Mutating a nanobody against an anti-sigma factor antagonist

The target is an anti-sigma factor antagonist.

Target sequence: MNAVTFSPHPSERALVPFPPEIDFSNADGLLPLIMAQARPDSGRPPRVVVLDLTATQFMDSQGVRLINDVRRLLRPGARVSVVACPESVASRVLELTGLRRDIPVYDNLPEAMAA

Starting nanobody, numbered sequentially along the chain: QVQLVESGGGLVQPGGSLRLSCAASGFTFTYFSMNWVRQPPGKGLEWVSGIIAFNDRKTYADSVEGRFTIIRDNDKKMVYLQMTSLKTEDTAVYYCAKDLGSIFTGGGYTVDLSSEGQGTQVTVSS

This is the structural model for those sequences.
């Protein structure tokens, strides 16, 4: 078995994409799939994980809970940030729930990956 | 278990074209980014291209950008690599791989090749 890294060193940042919809029907099943990308079994784990909600068109309180669960499970080894399209449902949910005060939220991928 | 089966390689002349295919099974295909990697003769593995889950963001190594196109078909659980303007330095065994992390600017990913098949040989020769 060969695990192969195409950077000479593991990336310090991972971009983990979130699905178009997040609700009670899929949130519990998503957590292990997201964690497999954010904290892989092989290679060096990233120190920054960017949750990519730019494709997310719907998110309810289960999505917020999922983000918080990912953040909790990655501590203290990695810090978590979020990218969401401005004026999207995801961005609005992040604002209304106050999650923006707890986690950095960026409105575009270049900014999120540079921070 | 995760299975990735590559096909479509062959012998072509410089400037020619090929389309490689990768059939995926054993995982939730749409939830993962997918990649092509290659191993030139007597050399280590080299990342070629990736396609990010849930959106249409595609990334390419500098050596292939403009010549290769990665394509994903979620309904068929297939990934393709359309190669054009092939050069002798493109000669390699090509593998597809499930992404263990995500692609970001600069192309630094760790991929797990433990589940890949035998790959598919591309030979570009006069």
């Amino acid at each position: 078995m060969n695990a192969v890294t195409f950077s000479p060193h593991p990336s310090e940042r991972a971009l983990v994409p979130f699905p178009p919809e997040i609700d009670f029907s899929n949130a519990d099943g998503l957590l292990p799939l997201i964690m497999a990308q954010a904290r892989p079994d092989s290679g060096r784990p990233p120190r920054v994980v960017v949750l990519d909600l730019t494709a997310t068109q719907f998110m309810d309180s289960q999505g917020v809970r999922l983000i918080n669960d990912v953040r909790r499970l990655l501590r203290p080894g990695a810090r978590v940030s979020v990218v969401a399209c401005p004026e999207s449902v995801a961005s609005r949910v992040l604002e209304l729930t106050g999650l923006r005060r707890d986690i950095p939220v960026y409105d575009n991928l270049p900014e999120a990956m540079a921070a | 278990q995760v299975q990735l089966v590559e096909s479509g390689g062959g012998l072509v002349q410089p400037g020619g074209s090929l389309r490689l295919s990768c059939a995926a099974s054993g995982f939730t295909f749409t939830y993962f980014s997918m990649n092509w990697v290659r191993q030139p003769p007597g050399k280590g593995l080299e990342w070629v291209s990736g396609i990010i889950a849930f959106n249409d963001r595609k990334t390419y190594a500098d050596s292939v950008e403009g010549r290769f196109t990665i394509i994903r078909d979620n309904d068929k659980k297939m990934v393709y690599l359309q190669m054009t303007s092939l050069k002798t330095e493109d000669t390699a065994v090509y593998y597809c791989a499930k992404d263990l992390g995500s692609i970001f600017t600069g192309g630094g990913y760790t991929v797990d090749l433990s589940s890949e098949g035998q790959g598919t040989q591309v030979t570009v020769s006069s």

Every structure and every effect on binding here is a computational prediction, not a measurement.

1. Binder F54 rests on target P17, F18, P19 and P20, while G101 grazes target Q37. Does F54D/G101T give better affinity than the starting design, our first reference? Prediction: No, poorer affinity. The variant has no reliable pose and is dropped. A charged aspartate plausibly suits this nonpolar patch less than an aromatic ring does, though G101T may contribute.

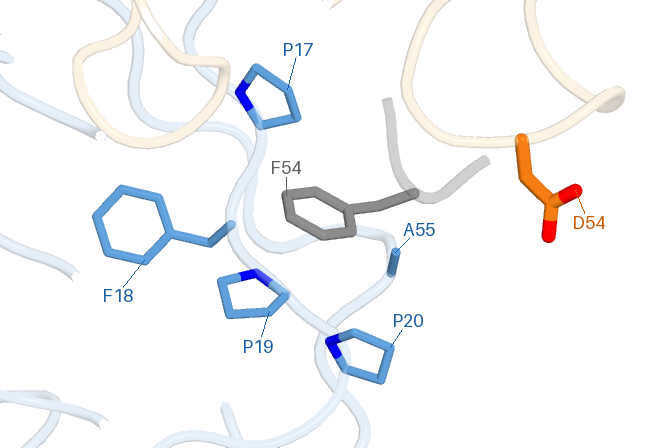
F54D overlaid on the earlier pose, with the old side chain gray, the new one orange and target P17, F18, P19 and P20 blue. Throughout, dashed lines are the polar contacts of just the one model drawn; the text counts only contacts that most of the models share.

2. Binder I52 lies against target P17, N55 brushes target D52, and K58 has no lasting contact. Does I52Q/N55T/K58T reduce binding? Prediction: No, it increases it, and this variant becomes the reference. Q52 keeps the P17 contact and hydrogen-bonds to the target L15 backbone. T55 also meets P17 as binder A53 leaves it, and binder R57 gains a hydrogen bond to target T54. Glutamine's ability to both pack and bond may help, but no mutation is isolated.

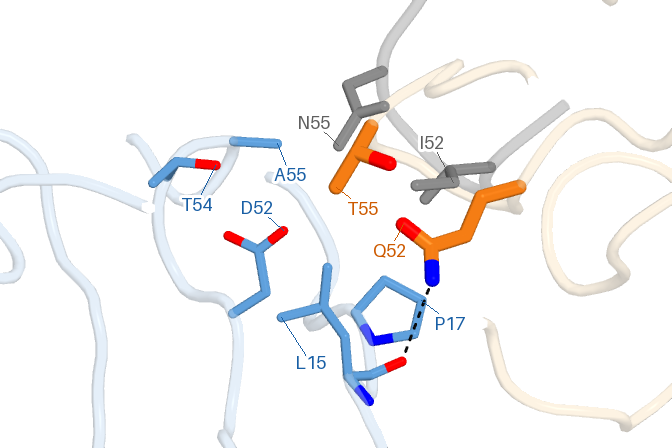
N55T and I52Q beside target L15, P17, D52 and T54.

3. Binder Y31 covers target helix residues L30 and L33, Q52 holds target L15 and P17, and D112 skims target V4, D41 and S42. Suppose Y31A/Q52I/D112R is introduced: what happens to binding? Prediction: It probably weakens, so the reference stays. No dependable pose emerges. Losing the ring and the glutamine's hydrogen bond could be responsible, as could the charge reversal.

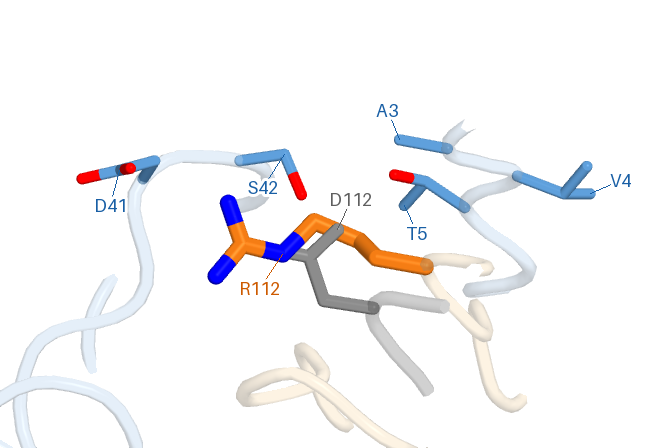
D112R overlaid on the earlier pose, near target V4, D41 and S42.

4. Binder T55 sits on target P17, and L100 lightly touches target A36 and Q37. If you try T55E/L100T, what do you anticipate for binding? Prediction: A steep decline, and neither mutation is kept. The binder cannot be placed with confidence. Repulsion between the new glutamate and nearby target D52 is one possible cause.

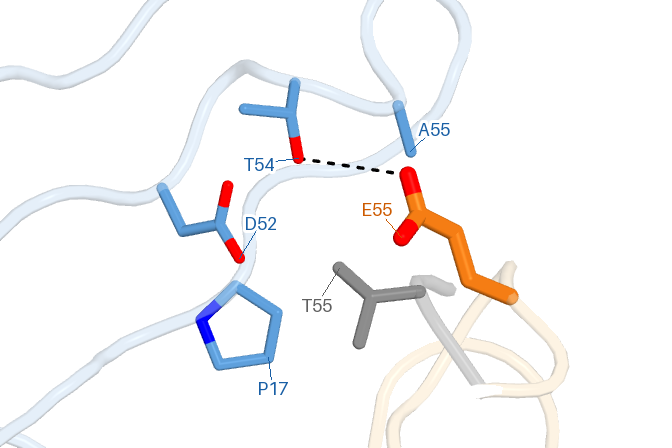
T55E beside target P17, D52 and T54.

5. Binder S102 hydrogen-bonds to the target Q37 backbone. Claim: S102G makes a better binder than the reference. Agree or disagree? Prediction: Disagree; it is about equal, so serine stays. G102 only grazes Q37, which suggests that the serine's bond adds little.

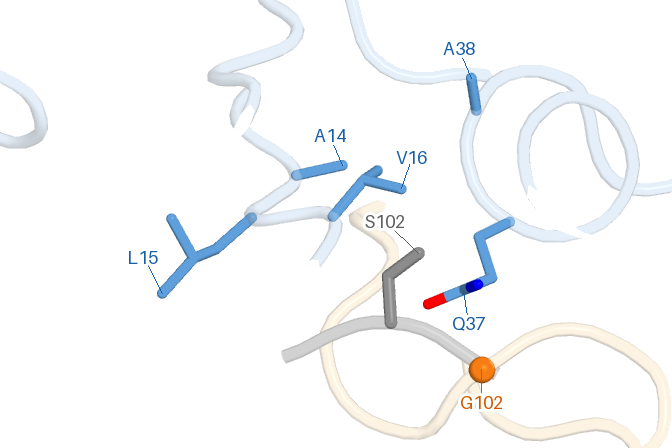
S102G near target A14, L15 and Q37.

6. Binder Q52 and S102 bond to the target backbone at L15 and Q37, respectively, while binder S33 and D56 lack steady partners. Does S33G/Q52R/D56G/S102G improve affinity? Prediction: No, affinity is much poorer, and the reference stands. There is no trustworthy pose to inspect. Since S102G alone is tolerated, suspicion falls on the bulky arginine replacing glutamine, or on loops loosened by several glycines.

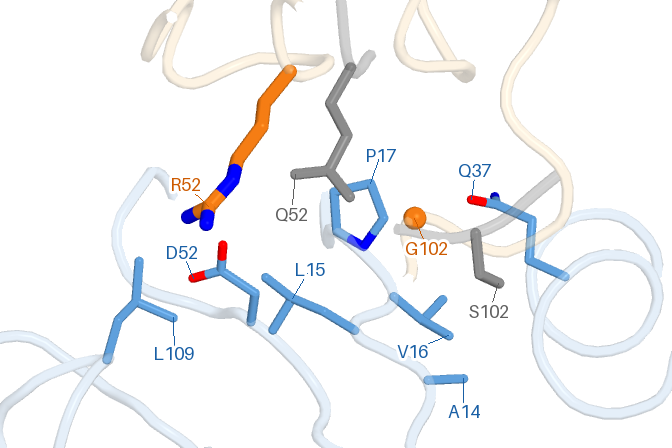
Q52R and S102G with target L15, P17, Q37 and D52.

7. Binder F32 leans on target L33. Does F32Y reduce binding? Prediction: No, it increases it, and Y32 joins the reference. The tyrosine leans on the same leucine. The gain belongs to this single added hydroxyl, but the contacts do not explain it.

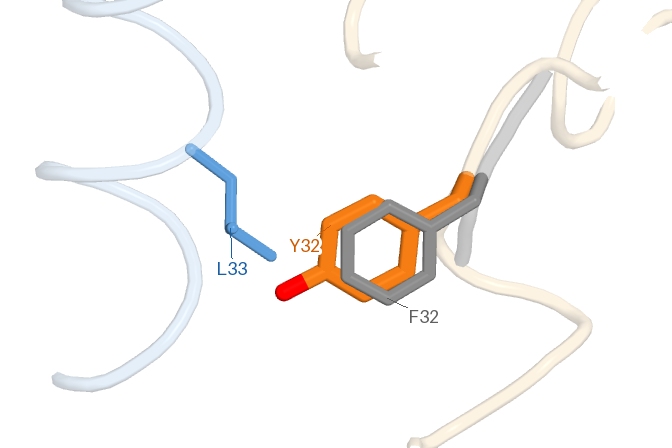
F32Y beside target L33.

8. Binder T30 has no steady contact with the target. Suppose T30S is introduced: what happens to binding? Prediction: Probably little change at all, and threonine is retained. Serine finds no partner either, so the missing methyl group presumably matters little.

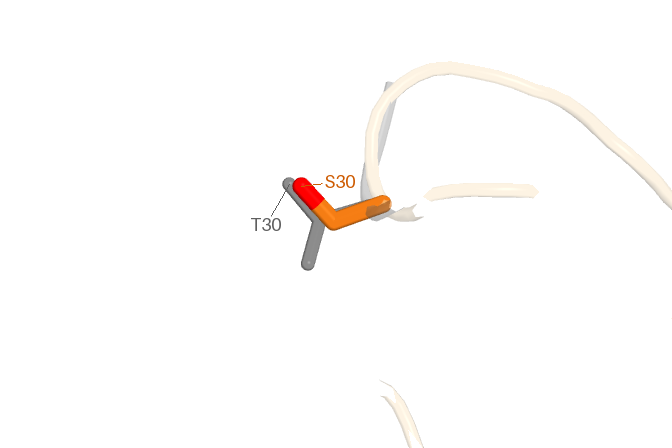
T30S, with no target residue close enough to draw.

9. Binder Y31 contacts target L30 and L33, and Q52 contacts target L15 and P17. Binder R57 forms a salt bridge with target D52, bonds to target T54 and rests on target L109. What do you anticipate from Y31L/Q52L/R57Y? Prediction: A large decline in binding, so the variant is discarded. Its pose is uncertain. Leucine cannot supply glutamine's hydrogen bond, nor tyrosine arginine's charge, and both losses may count.

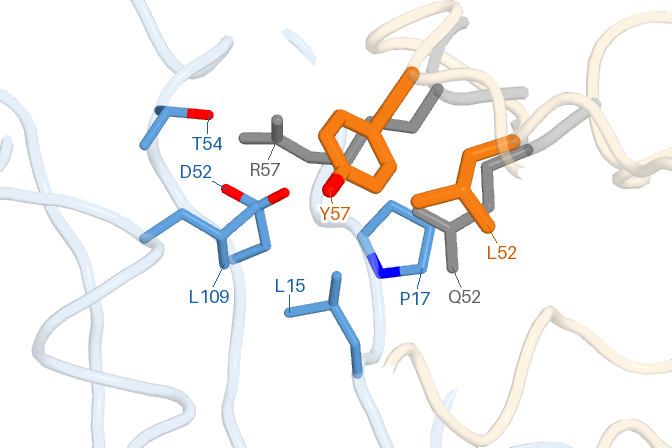
R57Y and Q52L with target L15, P17, D52, T54 and L109.

10. Binder Q52 bonds to target L15, while binder L100, G101 and S102 make only glancing contacts around target Q37. Claim: Q52I/L100Q/G101N/S102L binds better than the reference. Agree or disagree? Prediction: Disagree; it binds far worse and is set aside. I52 still meets target P17 but lacks the hydrogen bond. The other three residues gain no firm contact, although binder L45 reaches target V4. The lost bond and added bulk in the loop are plausible costs.

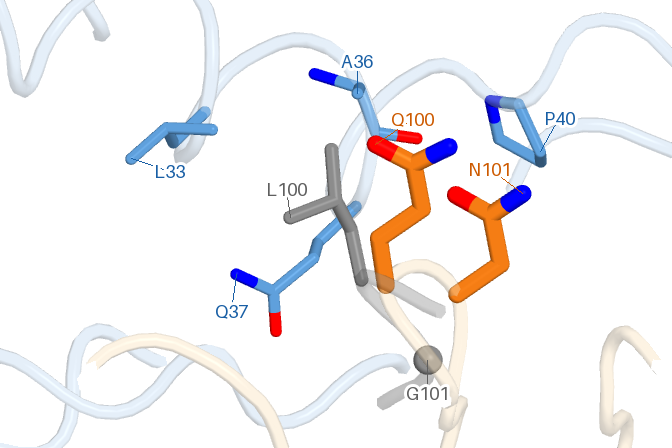
L100Q and G101N near target L33, A36, Q37 and P40.

11. Binder Y31 lies on target L30 and L33, while binder L100 and S102 skim the surface around target Q37. Does Y31L/L100M/S102T give better affinity? Prediction: No, poorer affinity, leaving the reference unchanged. M100 packs against target A36 and Q37, and both M100 and T102 hydrogen-bond with Q37, but L31 loses hold of the helix. The aromatic ring seems to be worth more than these additions.

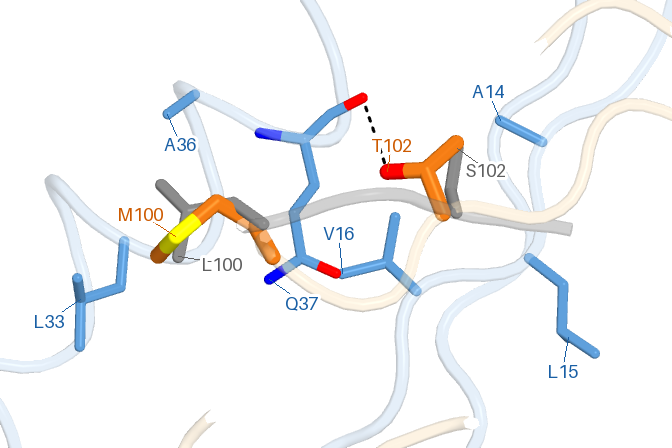
L100M and S102T near target L15, A36 and Q37.

12. Binder S33 has no steady partner, S102 brushes target A14, L15 and Q37, I103 grazes target R13 and A14, and Y109 pairs backbones with target F6. Does S33G/S102G/I103N/Y109R reduce binding? Prediction: No, it greatly increases it, giving a new reference. G102 bonds backbone to backbone with target A36, N103 settles on target A14, and R109 keeps the F6 pairing. Binder T105 bonds to the target R13 backbone, and binder W47 and L100 reach target P8 and M1. The loop may seat better as a whole, since S102G alone changes little.

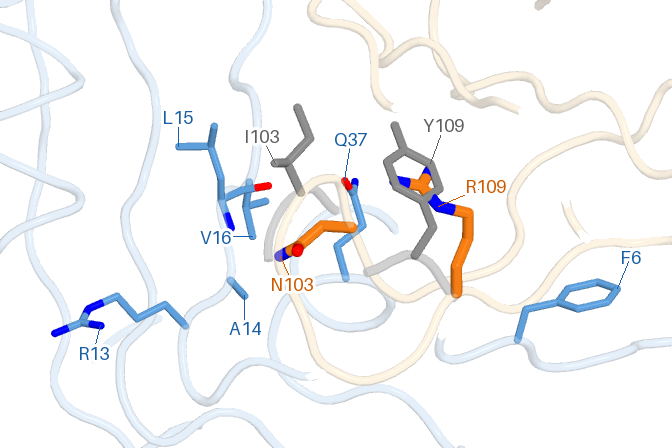
I103N and Y109R with target F6, R13 and A14.

13. Binder T105 bonds to the target R13 backbone, and D112 rests on target M1. Suppose T105L/D112Q is introduced: what happens to binding? Prediction: It likely improves, and both mutations are carried forward. L105 trades the bond for packing against target R13, A14, L15 and M113, while Q112 stays on M1. Binder L45 gains target V4, but binder W47, D62 and L100 release target P8, H9 and M1. Covering more nonpolar surface may outweigh these losses, though removing the charge at 112 could also help.

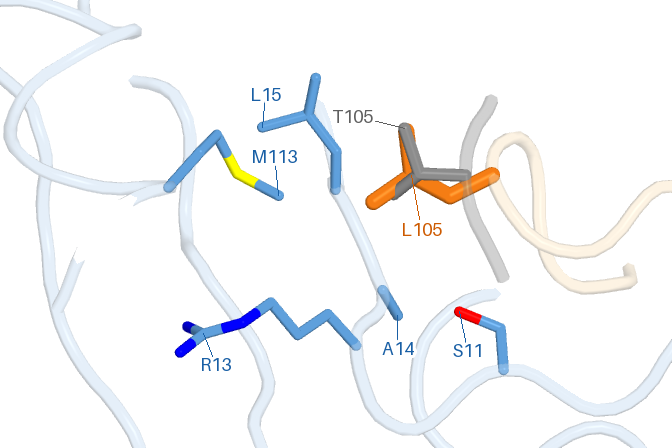
T105L among target R13, A14, L15 and M113.

14. Binder G33 has no steady contact, Q52 and T55 share target P17, and L105 covers the patch around target A14 and M113. What do you anticipate from G33S/Q52L/T55N/L105P? Prediction: A sharp decline in binding, so the reference holds. S33 grazes target Q37 and N55 bonds to target D52, but L52 keeps only P17, without the bond to target L15, and P105 has no stable contact. Those losses probably dominate, and proline may also distort the loop.

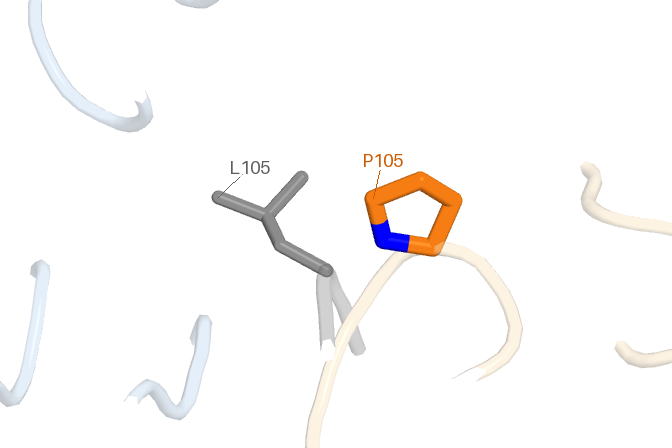
L105P, with the old binder overlaid on the new pose and no target residue close enough to draw.

15. Binder Y32 rests on target L33, and G102 pairs backbones with target A36. Claim: Y32L/G102M is a better binder than the reference. Agree or disagree? Prediction: Disagree; it binds far worse and is not kept. Both new residues touch the target only faintly. Binder V111 gains packing on target F6, but binder Y31 and Q52 lose their bonds to target N26 and L15, and T55 leaves target P17. Removing the ring and crowding the loop may shift the whole binder.

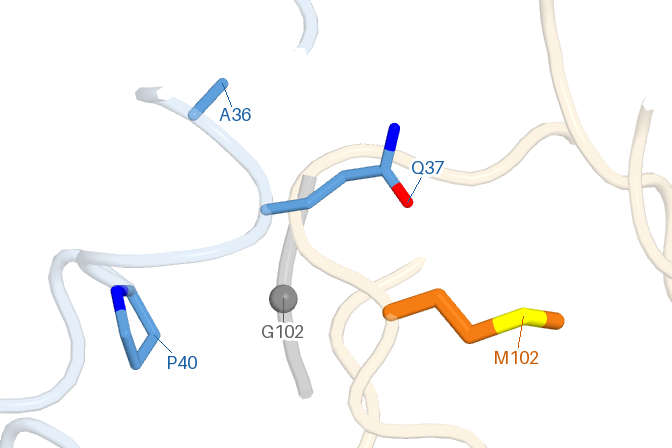
G102M near target A36, Q37 and P40.

The best design is variant 13, which carries F32Y/S33G/I52Q/N55T/K58T/S102G/I103N/T105L/Y109R/D112Q and is predicted to bind far better than the start.

Final sequence: QVQLVESGGGLVQPGGSLRLSCAASGFTFTYYGMNWVRQPPGKGLEWVSGIQAFTDRTTYADSVEGRFTIIRDNDKKMVYLQMTSLKTEDTAVYYCAKDLGGNFLGGGRTVQLSSEGQGTQVTVSS

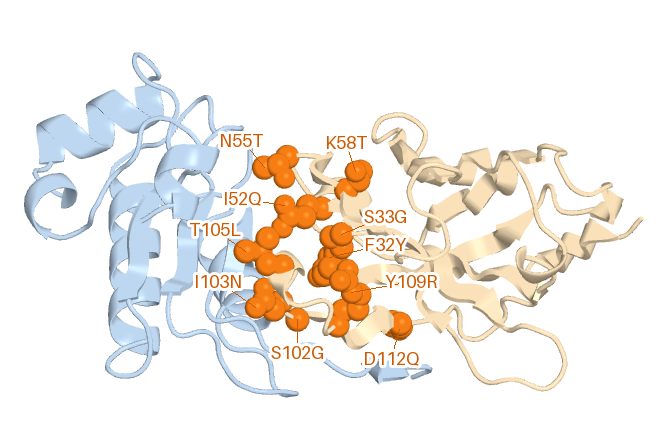
The final complex, with the target pale blue, the binder pale orange and side chains that differ from the start as orange spheres.

Against this target, the predictions favor aromatic rings on nonpolar surfaces: binder Y31 and Y32 on the helix bearing target L30 and L33, and binder F54 on target P17 to P20. Binder residues 109 to 114 run along target M1 to F6, largely through backbone hydrogen bonds, while hydrophobic binder V37, L45 and W47 surround target F6.

They also favor glutamine at binder 52 to reach the target L15 backbone, threonine at 55 against target P17, and arginine at 57 opposite target D52. In the binder's long loop, the preferred combination is glycine at 102, asparagine at 103 and leucine at 105. Only the gain from F32Y is isolated, so the other preferences are inferred from combinations and contacts.

With that caution, the predictions argue against acidic residues at binder 54 or 55, aliphatic replacements at 31 or 32, giving up Q52 or R57, bulk at 102 and proline at 105.